# Reading a nanobody interface on the toxin RelE, mutation by mutation

The surface at stake is a patch of helices flanked by a strand. Its middle is mostly greasy, with alanine, valine and isoleucine side chains; arginines sit to one side, and an asparagine and a tyrosine add polar groups. The target is RelE from a Chromatiales bacterium, the toxin half of a bacterial toxin-antitoxin module. The binder is a nanobody, a single antibody domain that reaches its target mainly through three loops, CDR1 to CDR3.

Structures and outcomes alike are computed, not measured: treat every effect described here as likely but unverified.

Target, RelE: MKLSFTSRASDDVQSIARFYARLHRSLGVDFINELYRTVSHLPANPELAPRVFRAYRRLTLRRFPYYVIYRIDREANLIRIAAVFHQHRRPDDWRGRVEEPTATYKITRIAA

Starting nanobody: EVQLVESGGGLVQAGGSLRLSCVASGITIENKFLAWYRQPPGNERDWVATIWEDSTAYADSVKGRFTVSRDNAKNTLYLQMNSLEPEDTATYYCWDFLANIWGQGTLVTVSS

The two are predicted to dock like this:
């Protein structure tokens, strides 16, 4: 099963990495490496985290105060990362994103 | 179609140097989260280095010996490997994290 980030999830990651890089140059890449390490388990264990809203599941980063919001698309054989979200932000901020009619349909960054 | 193609691998004596290249097509590498991984014979892939914008991070085992860089005009990621040791023998892969795209790999063999 492959991983994919939606365009908006990719924007989340870039914004967070830029925020950390402004604090210290190495923190941006540290965040990316931690995010990768955390999500790299999902292809082998897609149900690692429980559902928290409809089909969406929430995975916690250990070293950074962020959640990863994902769902399993079994027909496409994909794990879709829909948001990367600060733990102090309201759930409504990402729930509105995944309820938009075109949120998952406009994903163009899925790797072969 | 998005592709990453590694090259520059080969046989080198311990203490020697090699420069690996990863040429991207179908995407631009500017502002991408890019990494080098390696897979030693009979082992899992290990992280080597990450680059994003001007920020880099390295695995402890290669720190001070390897340098990751990119040339946006040539759409190419590089890995300069100095002071090579037999333990550096592996197939080296470049990786676009958010797109989840891997290259085919290039074999580096370091002889004693």
């Amino acid at each position: 099963m492959k991983l994919s980030f939606t365009s908006r999830a990719s924007d989340d990651v870039q914004s967070i990495a830029r925020f950390y890089a402004r604090l210290h140059r190495s923190l941006g890449v540290d965040f990316i490496n931690e995010l990768y390490r955390t999500v790299s388990h999902l292809p082998a264990n897609p149900e690692l985290a429980p559902r928290v809203f409809r089909a969406y599941r929430r995975l916690t980063l250990r070293r950074f105060p962020y959640y990863v919001i994902y769902r399993i698309d079994r027909e496409a054989n994909l794990i879709r990362i829909a948001a990367v979200f600060h733990q102090h932000r309201r759930p409504d901020d990402w729930r509105g994103r995944v309820e938009e009619p075109t949120a998952t349909y406009k994903i163009t960054r899925i790797a072969a | 179609e998005v592709q990453l193609v590694e090259s520059g691998g080969g046989l080198v004596q311990a203490g020697g140097s090699l420069r690996l290249s990863c040429v991207a097509s179908g995407i631009t590498i500017e502002n991408k989260f890019l990494a080098w991984y390696r897979q030693p014979p009979g082992n899992e892939r290990d992280w080597v280095a990450t680059i994003w914008e001007d920020s880099t991070a390295y695995a402890d085992s290669v720190k001070g010996r390897f340098t990751v860089s990119r040339d946006n005009a040539k759409n190419t990621l590089y890995l300069q490997m100095n002071s090579l040791e037999p333990e550096d023998t592996a197939t080296y892969y470049c990786w676009d994290f958010l797109a989840n795209i891997w290259g085919q790999g290039t074999l580096v063999t370091v002889s004693s």

Residue numbers count straight along each chain as shown, not by an antibody numbering scheme.

In the starting model, binder Phe33 (CDR1) and Trp52 (CDR2) cover the toxin's helical residues around Ala17. Binder Leu98 (CDR3) reaches target Phe5 on the strand, as well as Ser10 and Val13. Binder Thr50 (CDR2) meets target Val29 and Asn33, while binder Glu53 (CDR2) forms a salt bridge with target Arg18. This design is the first baseline. Each mutant is built on the current baseline, which changes only when a mutant is predicted to be better.

## 1. T50D with S55Y

The T50D and S55Y mutant is predicted to leave this binder far less able to bind the target, so the baseline stays. Both mutations are in CDR2. In the baseline, Thr50 rests against target Val29 and hydrogen-bonds to target Asn33, while the Ser55 side chain hydrogen-bonds to the backbone of target Arg25. The model finds no reliable placement for the mutant, so its new contacts cannot be read. A likely reason is that a charged Asp suits greasy Val29 poorly and Tyr is much bulkier than Ser, but the pair cannot show which mutation matters more.

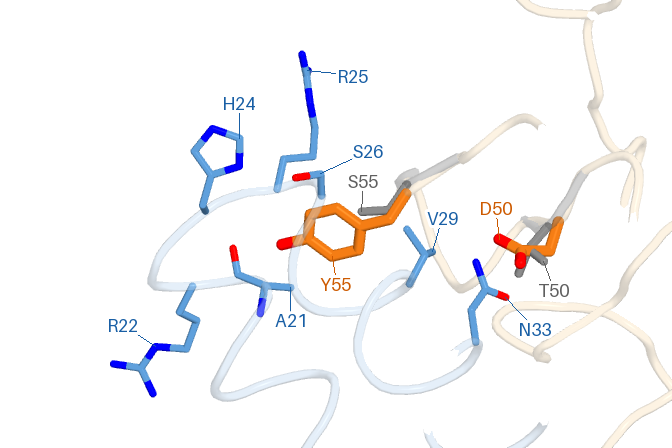
Close-up of T50D and S55Y laid onto the earlier design's pose, with the old side chains gray, the new ones orange and target residues, including Val29, Asn33 and Arg25, blue. Dashes in these pictures mark polar contacts in a single prediction; a bond that most other predictions lack is treated as absent in the text.

## 2. F33R

Carrying F33R, the binder is expected to attach to the target far less firmly; the baseline is unchanged. Phe33, in CDR1, lies against target Val13, Gln14, Ala17 and Ile32. With Arg there, the model no longer settles on a dependable pose. Arg is charged and most of these neighbors are nonpolar, which probably makes it a poor replacement for a greasy ring.

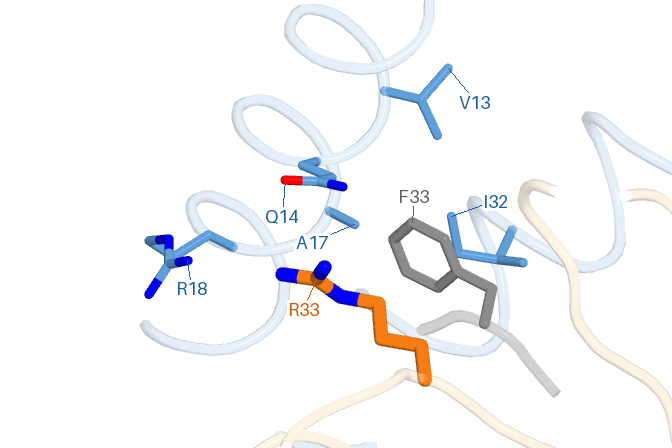
Close-up of F33R beside target Val13, Gln14, Ala17, Arg18 and Ile32.

## 3. F33W with N100K

Quick pass on F33W with N100K: the pair is predicted to hurt binding badly, and the baseline stays. The first mutation enlarges the CDR1 ring that covers target Val13, Gln14, Ala17 and Ile32. The second changes a CDR3 residue that only grazes target Lys2, Leu3 and Ala111. No trustworthy pose emerges. Lys100 would bring a positive charge near target Lys2, a plausible source of repulsion, but the larger ring at 33 could be equally to blame.

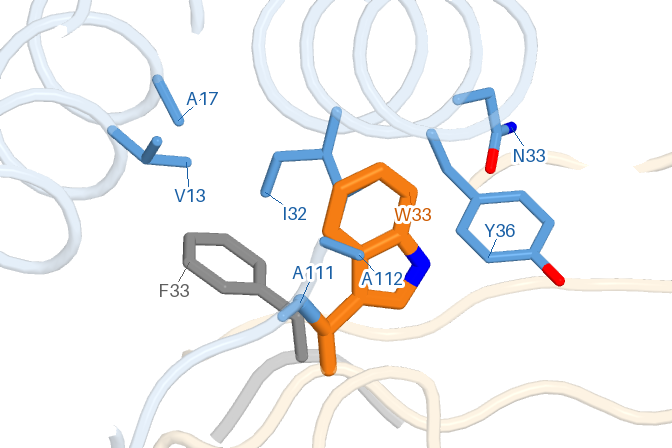
Close-up of F33W beside target Val13, Ala17, Ile32, Asn33 and Tyr36.

## 4. T56F with A57S

The T56F and A57S mutant is predicted to leave this binder better able to bind the target, and both mutations join the baseline. They sit side by side in CDR2. Phe56 makes only slight contact with target Ser26 and Val29, much as Thr56 did with Val29. Ser57 gives up Ala57's packing against target Val29 and gains a hydrogen bond to target Asn33. Ser has a hydroxyl that Ala lacks, which may suit polar Asn33, yet the gain belongs to the pair and cannot be assigned to either mutation.

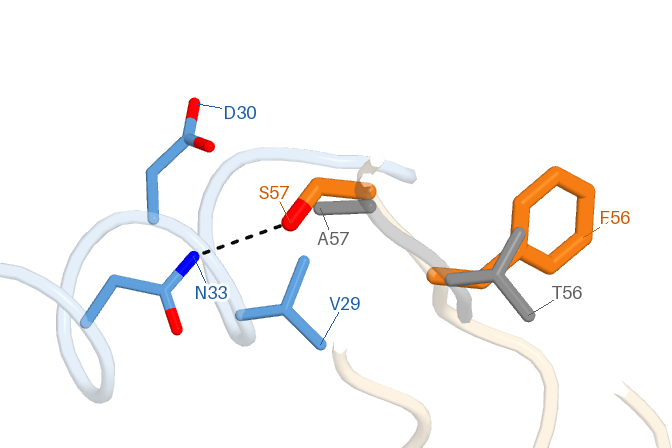
Close-up of A57S and T56F beside target Val29, Asp30 and Asn33.

## 5. D54W

Carrying D54W, the binder is expected to attach to the target with about equal firmness, so the mutation is not kept. In the baseline, the backbone of Asp54 (CDR2) hydrogen-bonds to target Arg25. Trp54 instead lies against target Arg18, Ala21 and Arg22, and its side chain hydrogen-bonds to the backbone of Ala21. Nearby, binder Ser57 trades its hydrogen bond to target Asn33 for one to target Asp30. The new contacts may simply offset those lost: more contact does not guarantee a better binder.

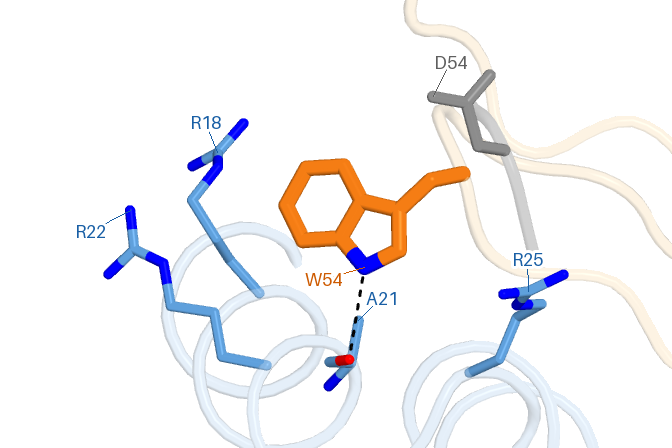
Close-up of D54W beside target Arg18, Ala21, Arg22 and Arg25.

## 6. F97Y

Quick pass on F97Y: the mutation is predicted to help binding, and it enters the baseline. Phe97, in CDR3, lies against target Phe5, Ile32, Leu35 and Tyr36. Tyr97 keeps Ile32 and Tyr36, loses the other two, and hydrogen-bonds to target Asn33. Tyr keeps the aromatic ring and adds a hydroxyl, so the likely benefit is a polar partner for Asn33 without giving up all the packing.

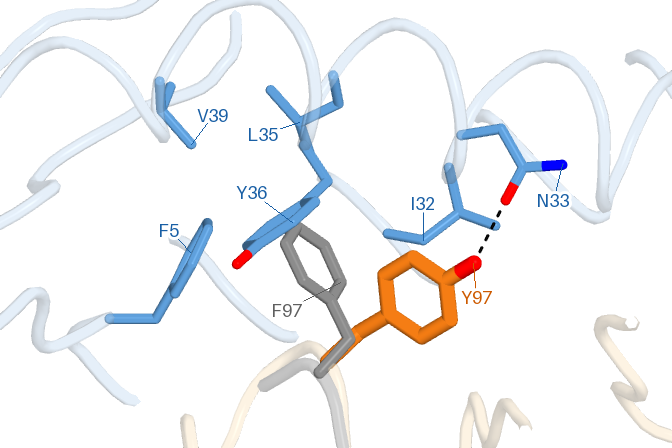
Close-up of F97Y beside target Phe5, Ile32, Asn33, Leu35 and Tyr36.

## 7. W52M with L98V

The W52M and L98V mutant is predicted to leave this binder far less able to bind the target; the baseline stays. Trp52 (CDR2) covers target Ala17, Arg18 and Gly28, and Leu98 (CDR3) covers target Phe5, Ser10 and Val13. The mutant has no pose firm enough to interpret. Met lacks Trp's broad ring and Val is shorter than Leu, so both sites probably lose coverage, though their separate shares are unknown.

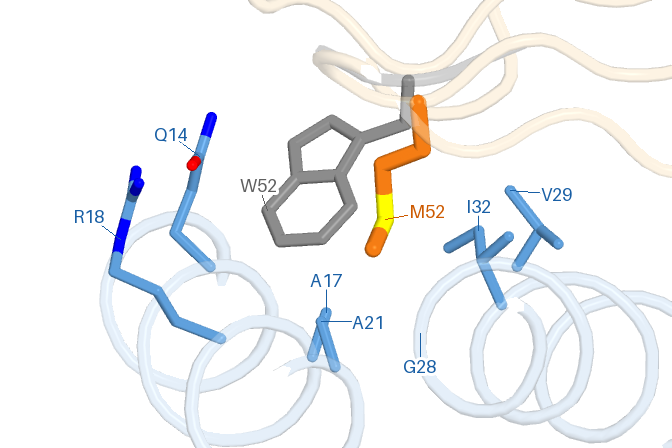
Close-up of W52M laid onto the earlier design's pose, beside target Gln14, Ala17, Arg18, Ala21 and Gly28.

## 8. N100T

Carrying N100T, the binder is expected to attach to the target far more firmly, and the mutation enters the baseline. Asn100, in CDR3, does little more than skim target Lys2 and Leu3. Thr100 lies against target Leu3 and Phe5, and its side chain hydrogen-bonds to the backbone of Leu3. Thr carries both a methyl and a hydroxyl, which probably lets it satisfy greasy and polar neighbors at once.

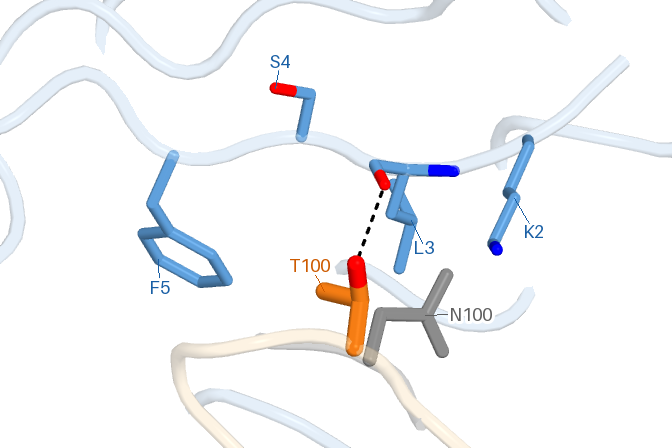
Close-up of N100T beside target Lys2, Leu3, Ser4 and Phe5.

## 9. N31D with Y97F

Quick pass on N31D with Y97F: the pair is predicted to be roughly neutral for binding, so the baseline stays. At CDR1 position 31, Asn brushes target Gln14, while Asp makes no lasting contact. At CDR3 position 97, Phe keeps the packing against target Ile32 and Tyr36 but loses the hydrogen bond to target Asn33. The retained aromatic packing may account for much of the tolerance, but N31D could be masking a small effect at 97.

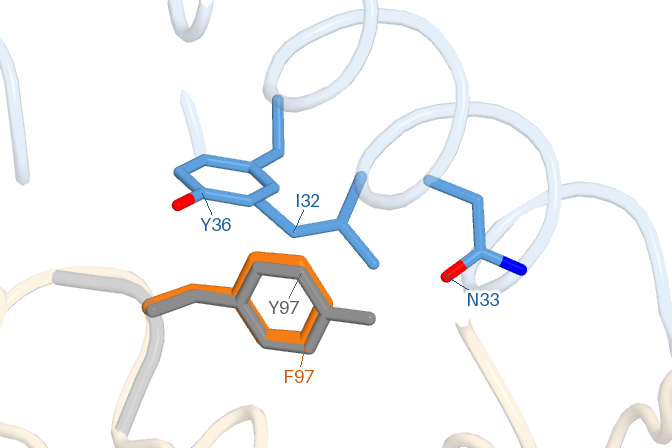
Close-up of Y97F beside target Ile32, Asn33 and Tyr36.

## 10. L98F

The L98F mutant is predicted to leave this binder far less able to bind the target, and the baseline stays. Phe98 keeps Leu98's contacts with target Phe5, Ser10 and Val13 and adds Ile32 and Tyr105. Elsewhere, binder Phe33 loses target Gln14, Trp52 loses target Ala21, and Thr100 loses target Phe5. The larger side chain probably disturbs its neighbors, costing more than its own added contacts return.

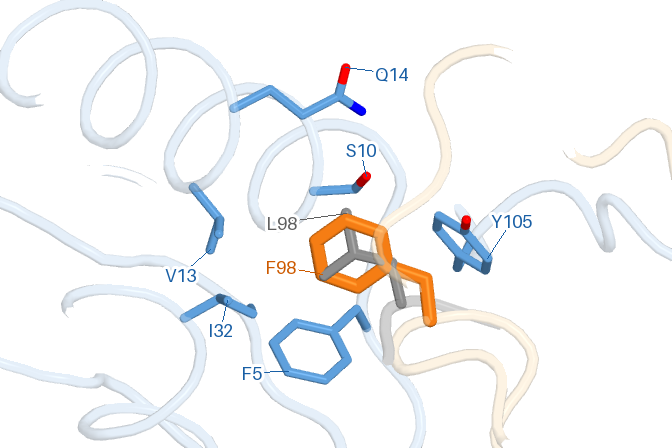
Close-up of L98F beside target Phe5, Ser10, Val13, Ile32 and Tyr105.

## 11. Y97R

Carrying Y97R, the binder is expected to attach to the target far less firmly; the baseline is unchanged. Arg97 still hydrogen-bonds to target Asn33 and lies against target Tyr36, and its backbone hydrogen-bonds to Tyr36. What disappears is the packing against target Ile32. A charged, non-aromatic side chain is probably a poor match for that greasy neighbor, even with the polar contact preserved.

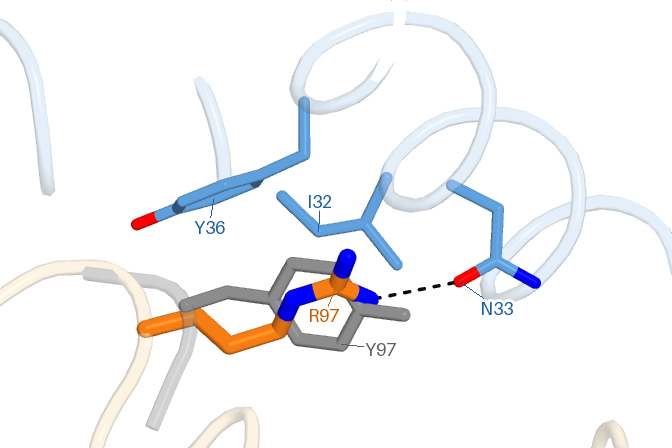
Close-up of Y97R beside target Ile32, Asn33 and Tyr36.

## 12. T50H

Quick pass on T50H: the mutation is predicted to hurt binding badly, and the baseline stays. Thr50, in CDR2, lies against target Val29 and Asn33 and hydrogen-bonds to Asn33. With His, the model gives no placement worth reading. His is larger than Thr, so crowding is a reasonable guess, though no contacts are available to test it.

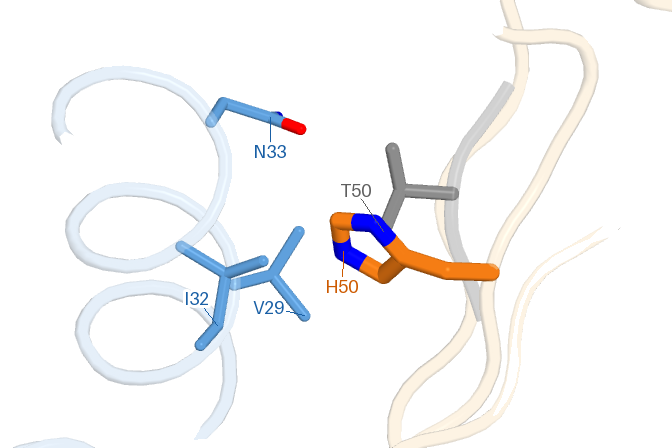
Close-up of T50H beside target Val29, Ile32 and Asn33.

## 13. Y97H

The Y97H mutant is predicted to leave this binder less able to bind the target, so Tyr97 remains in the baseline. His97 still lies against target Ile32 and Tyr36 but lacks the hydrogen bond to target Asn33. Phe97 lacks it too, without a clear predicted loss in its paired mutant, so that bond alone may not explain the drop. His also has a smaller, more polar ring, which probably packs less well here.

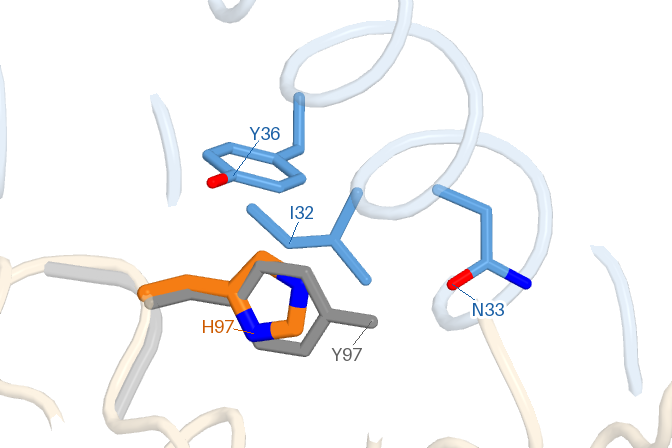
Close-up of Y97H beside target Ile32, Asn33 and Tyr36.

## 14. F33L with L98F

Carrying F33L and L98F, the binder is expected to attach to the target far less firmly; the baseline stays. The pair shrinks the CDR1 side chain facing target Val13, Gln14, Ala17 and Ile32, and enlarges the CDR3 one facing target Phe5, Ser10 and Val13. No dependable pose results. L98F alone is already predicted to be very damaging, so this pair does not reveal what F33L contributes.

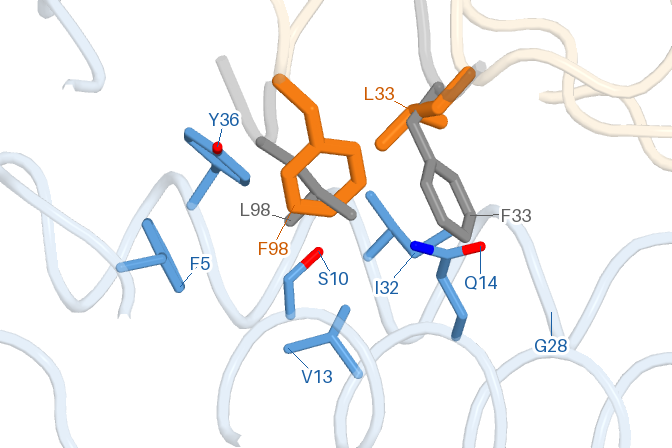
Close-up of L98F and F33L beside target Phe5, Ser10, Val13, Gln14 and Ile32.

## 15. F33L

Quick pass on F33L: even alone, the mutation is predicted to hurt binding badly, and the baseline keeps Phe33. Leu33 holds on to target Ile32 but loses Val13, Gln14 and Ala17. Binder Trp52 picks up target Ile32, without evident rescue. Leu is greasy but smaller than Phe and has no ring, so it probably covers too little of the helical surface.

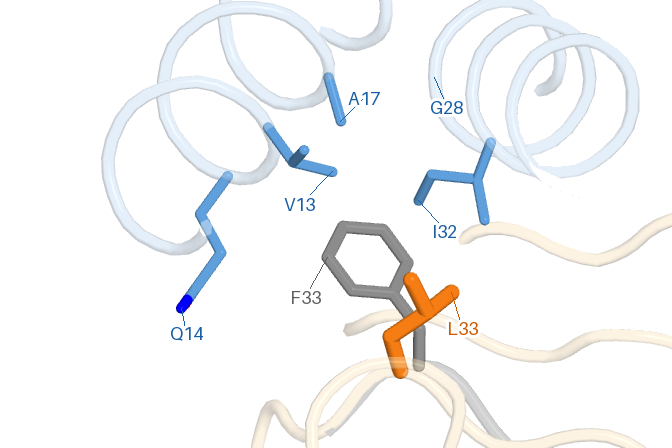
Close-up of F33L beside target Val13, Gln14, Ala17, Gly28 and Ile32.

## 16. F33L with T100I

The F33L and T100I mutant is predicted to leave this binder far less able to bind the target; neither mutation is kept. Leu33 again reaches only target Ile32. Ile100 has no lasting contact with the target, so Thr100's packing against Leu3 and Phe5 and its hydrogen bond to the Leu3 backbone are gone. Ile has no side-chain hydroxyl to replace that bond, but since F33L alone is already very damaging, the cost of T100I remains unclear.

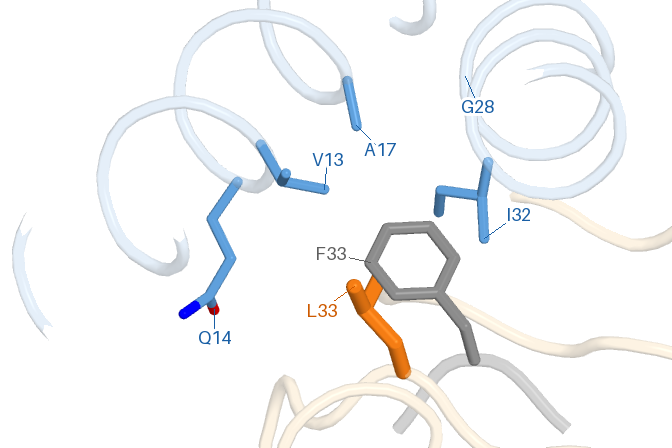
Close-up of F33L, from the mutant that also carries T100I, beside target Val13, Gln14, Ala17, Gly28 and Ile32.

## 17. W52F

Carrying W52F, the binder is expected to attach to the target less firmly, so Trp52 stays. Trp52 covers target Ala17, Arg18, Ala21 and Gly28; Phe52 keeps Ala17 and Arg18 but loses the other two. Both side chains are aromatic, so the smaller size of Phe is the likely reason for the loss.

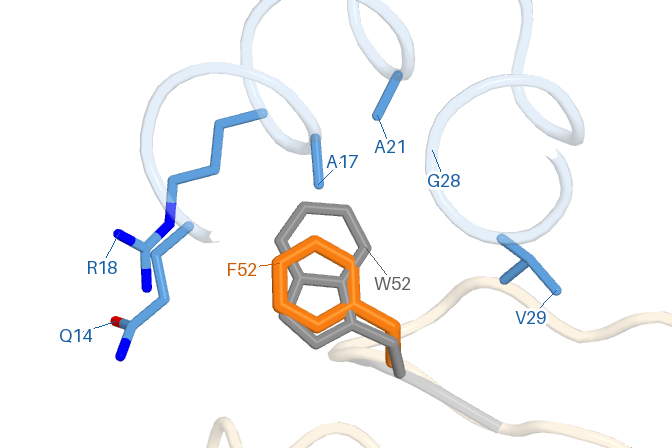
Close-up of W52F beside target Gln14, Ala17, Arg18, Ala21 and Gly28.

## The final design

The best design is the baseline left by N100T. It carries T56F, A57S, F97Y and N100T, and is predicted to bind far better than the starting nanobody.

Final nanobody: EVQLVESGGGLVQAGGSLRLSCVASGITIENKFLAWYRQPPGNERDWVATIWEDSFSYADSVKGRFTVSRDNAKNTLYLQMNSLEPEDTATYYCWDYLATIWGQGTLVTVSS

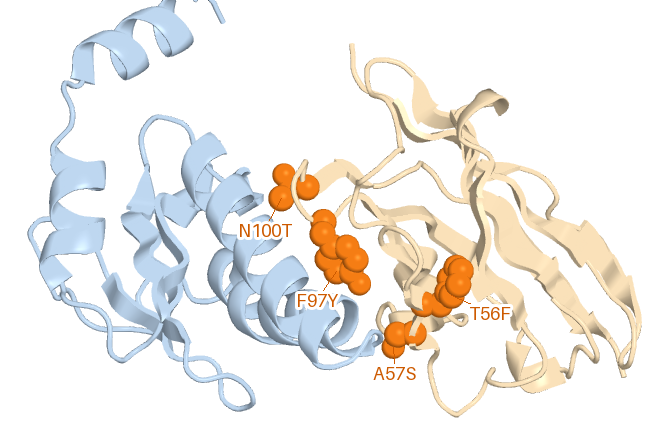
The whole final complex, with the target pale blue, the binder pale orange and the side chains that differ from the start shown as orange spheres.

## What this target wants from a binder

The predictions favor a broad greasy contact with the helices, supported by a few well-placed polar groups. At position 33, keep Phe: Leu and Arg each fare far worse alone, while Trp is tested only alongside N100K. At 52, keep the broad Trp, since Phe is worse and Met fails only as part of a pair. At 98, keep Leu; Phe alone is far worse, and Val remains unisolated.

Position 97 favors an aromatic ring against target Ile32 and Tyr36. Tyr is the best supported choice, Phe looks tolerable in its paired test, and His and especially Arg are best avoided. At 50, keep small, polar Thr beside target Val29 and Asn33; His is far worse, and Asp fails together with S55Y.

At 100, Thr is strongly favored for its fit to target Leu3 and Phe5. Lys and Ile appear only in failing pairs, so their own effects are uncertain. Phe56 and Ser57 are worth keeping together, although neither is a main contact in the final model and the source of their benefit is unresolved. Position 54 seems tolerant of Trp but gains nothing clear from it.

Binder Glu53, with its salt bridge to target Arg18, and Ser55, with its hydrogen bond to the Arg25 backbone, also look worth preserving, though neither is tested alone. Above all, the predictions advise against putting charge into the greasy center, shrinking the large side chains that cover the helices, or enlarging Leu98 at its neighbors' expense.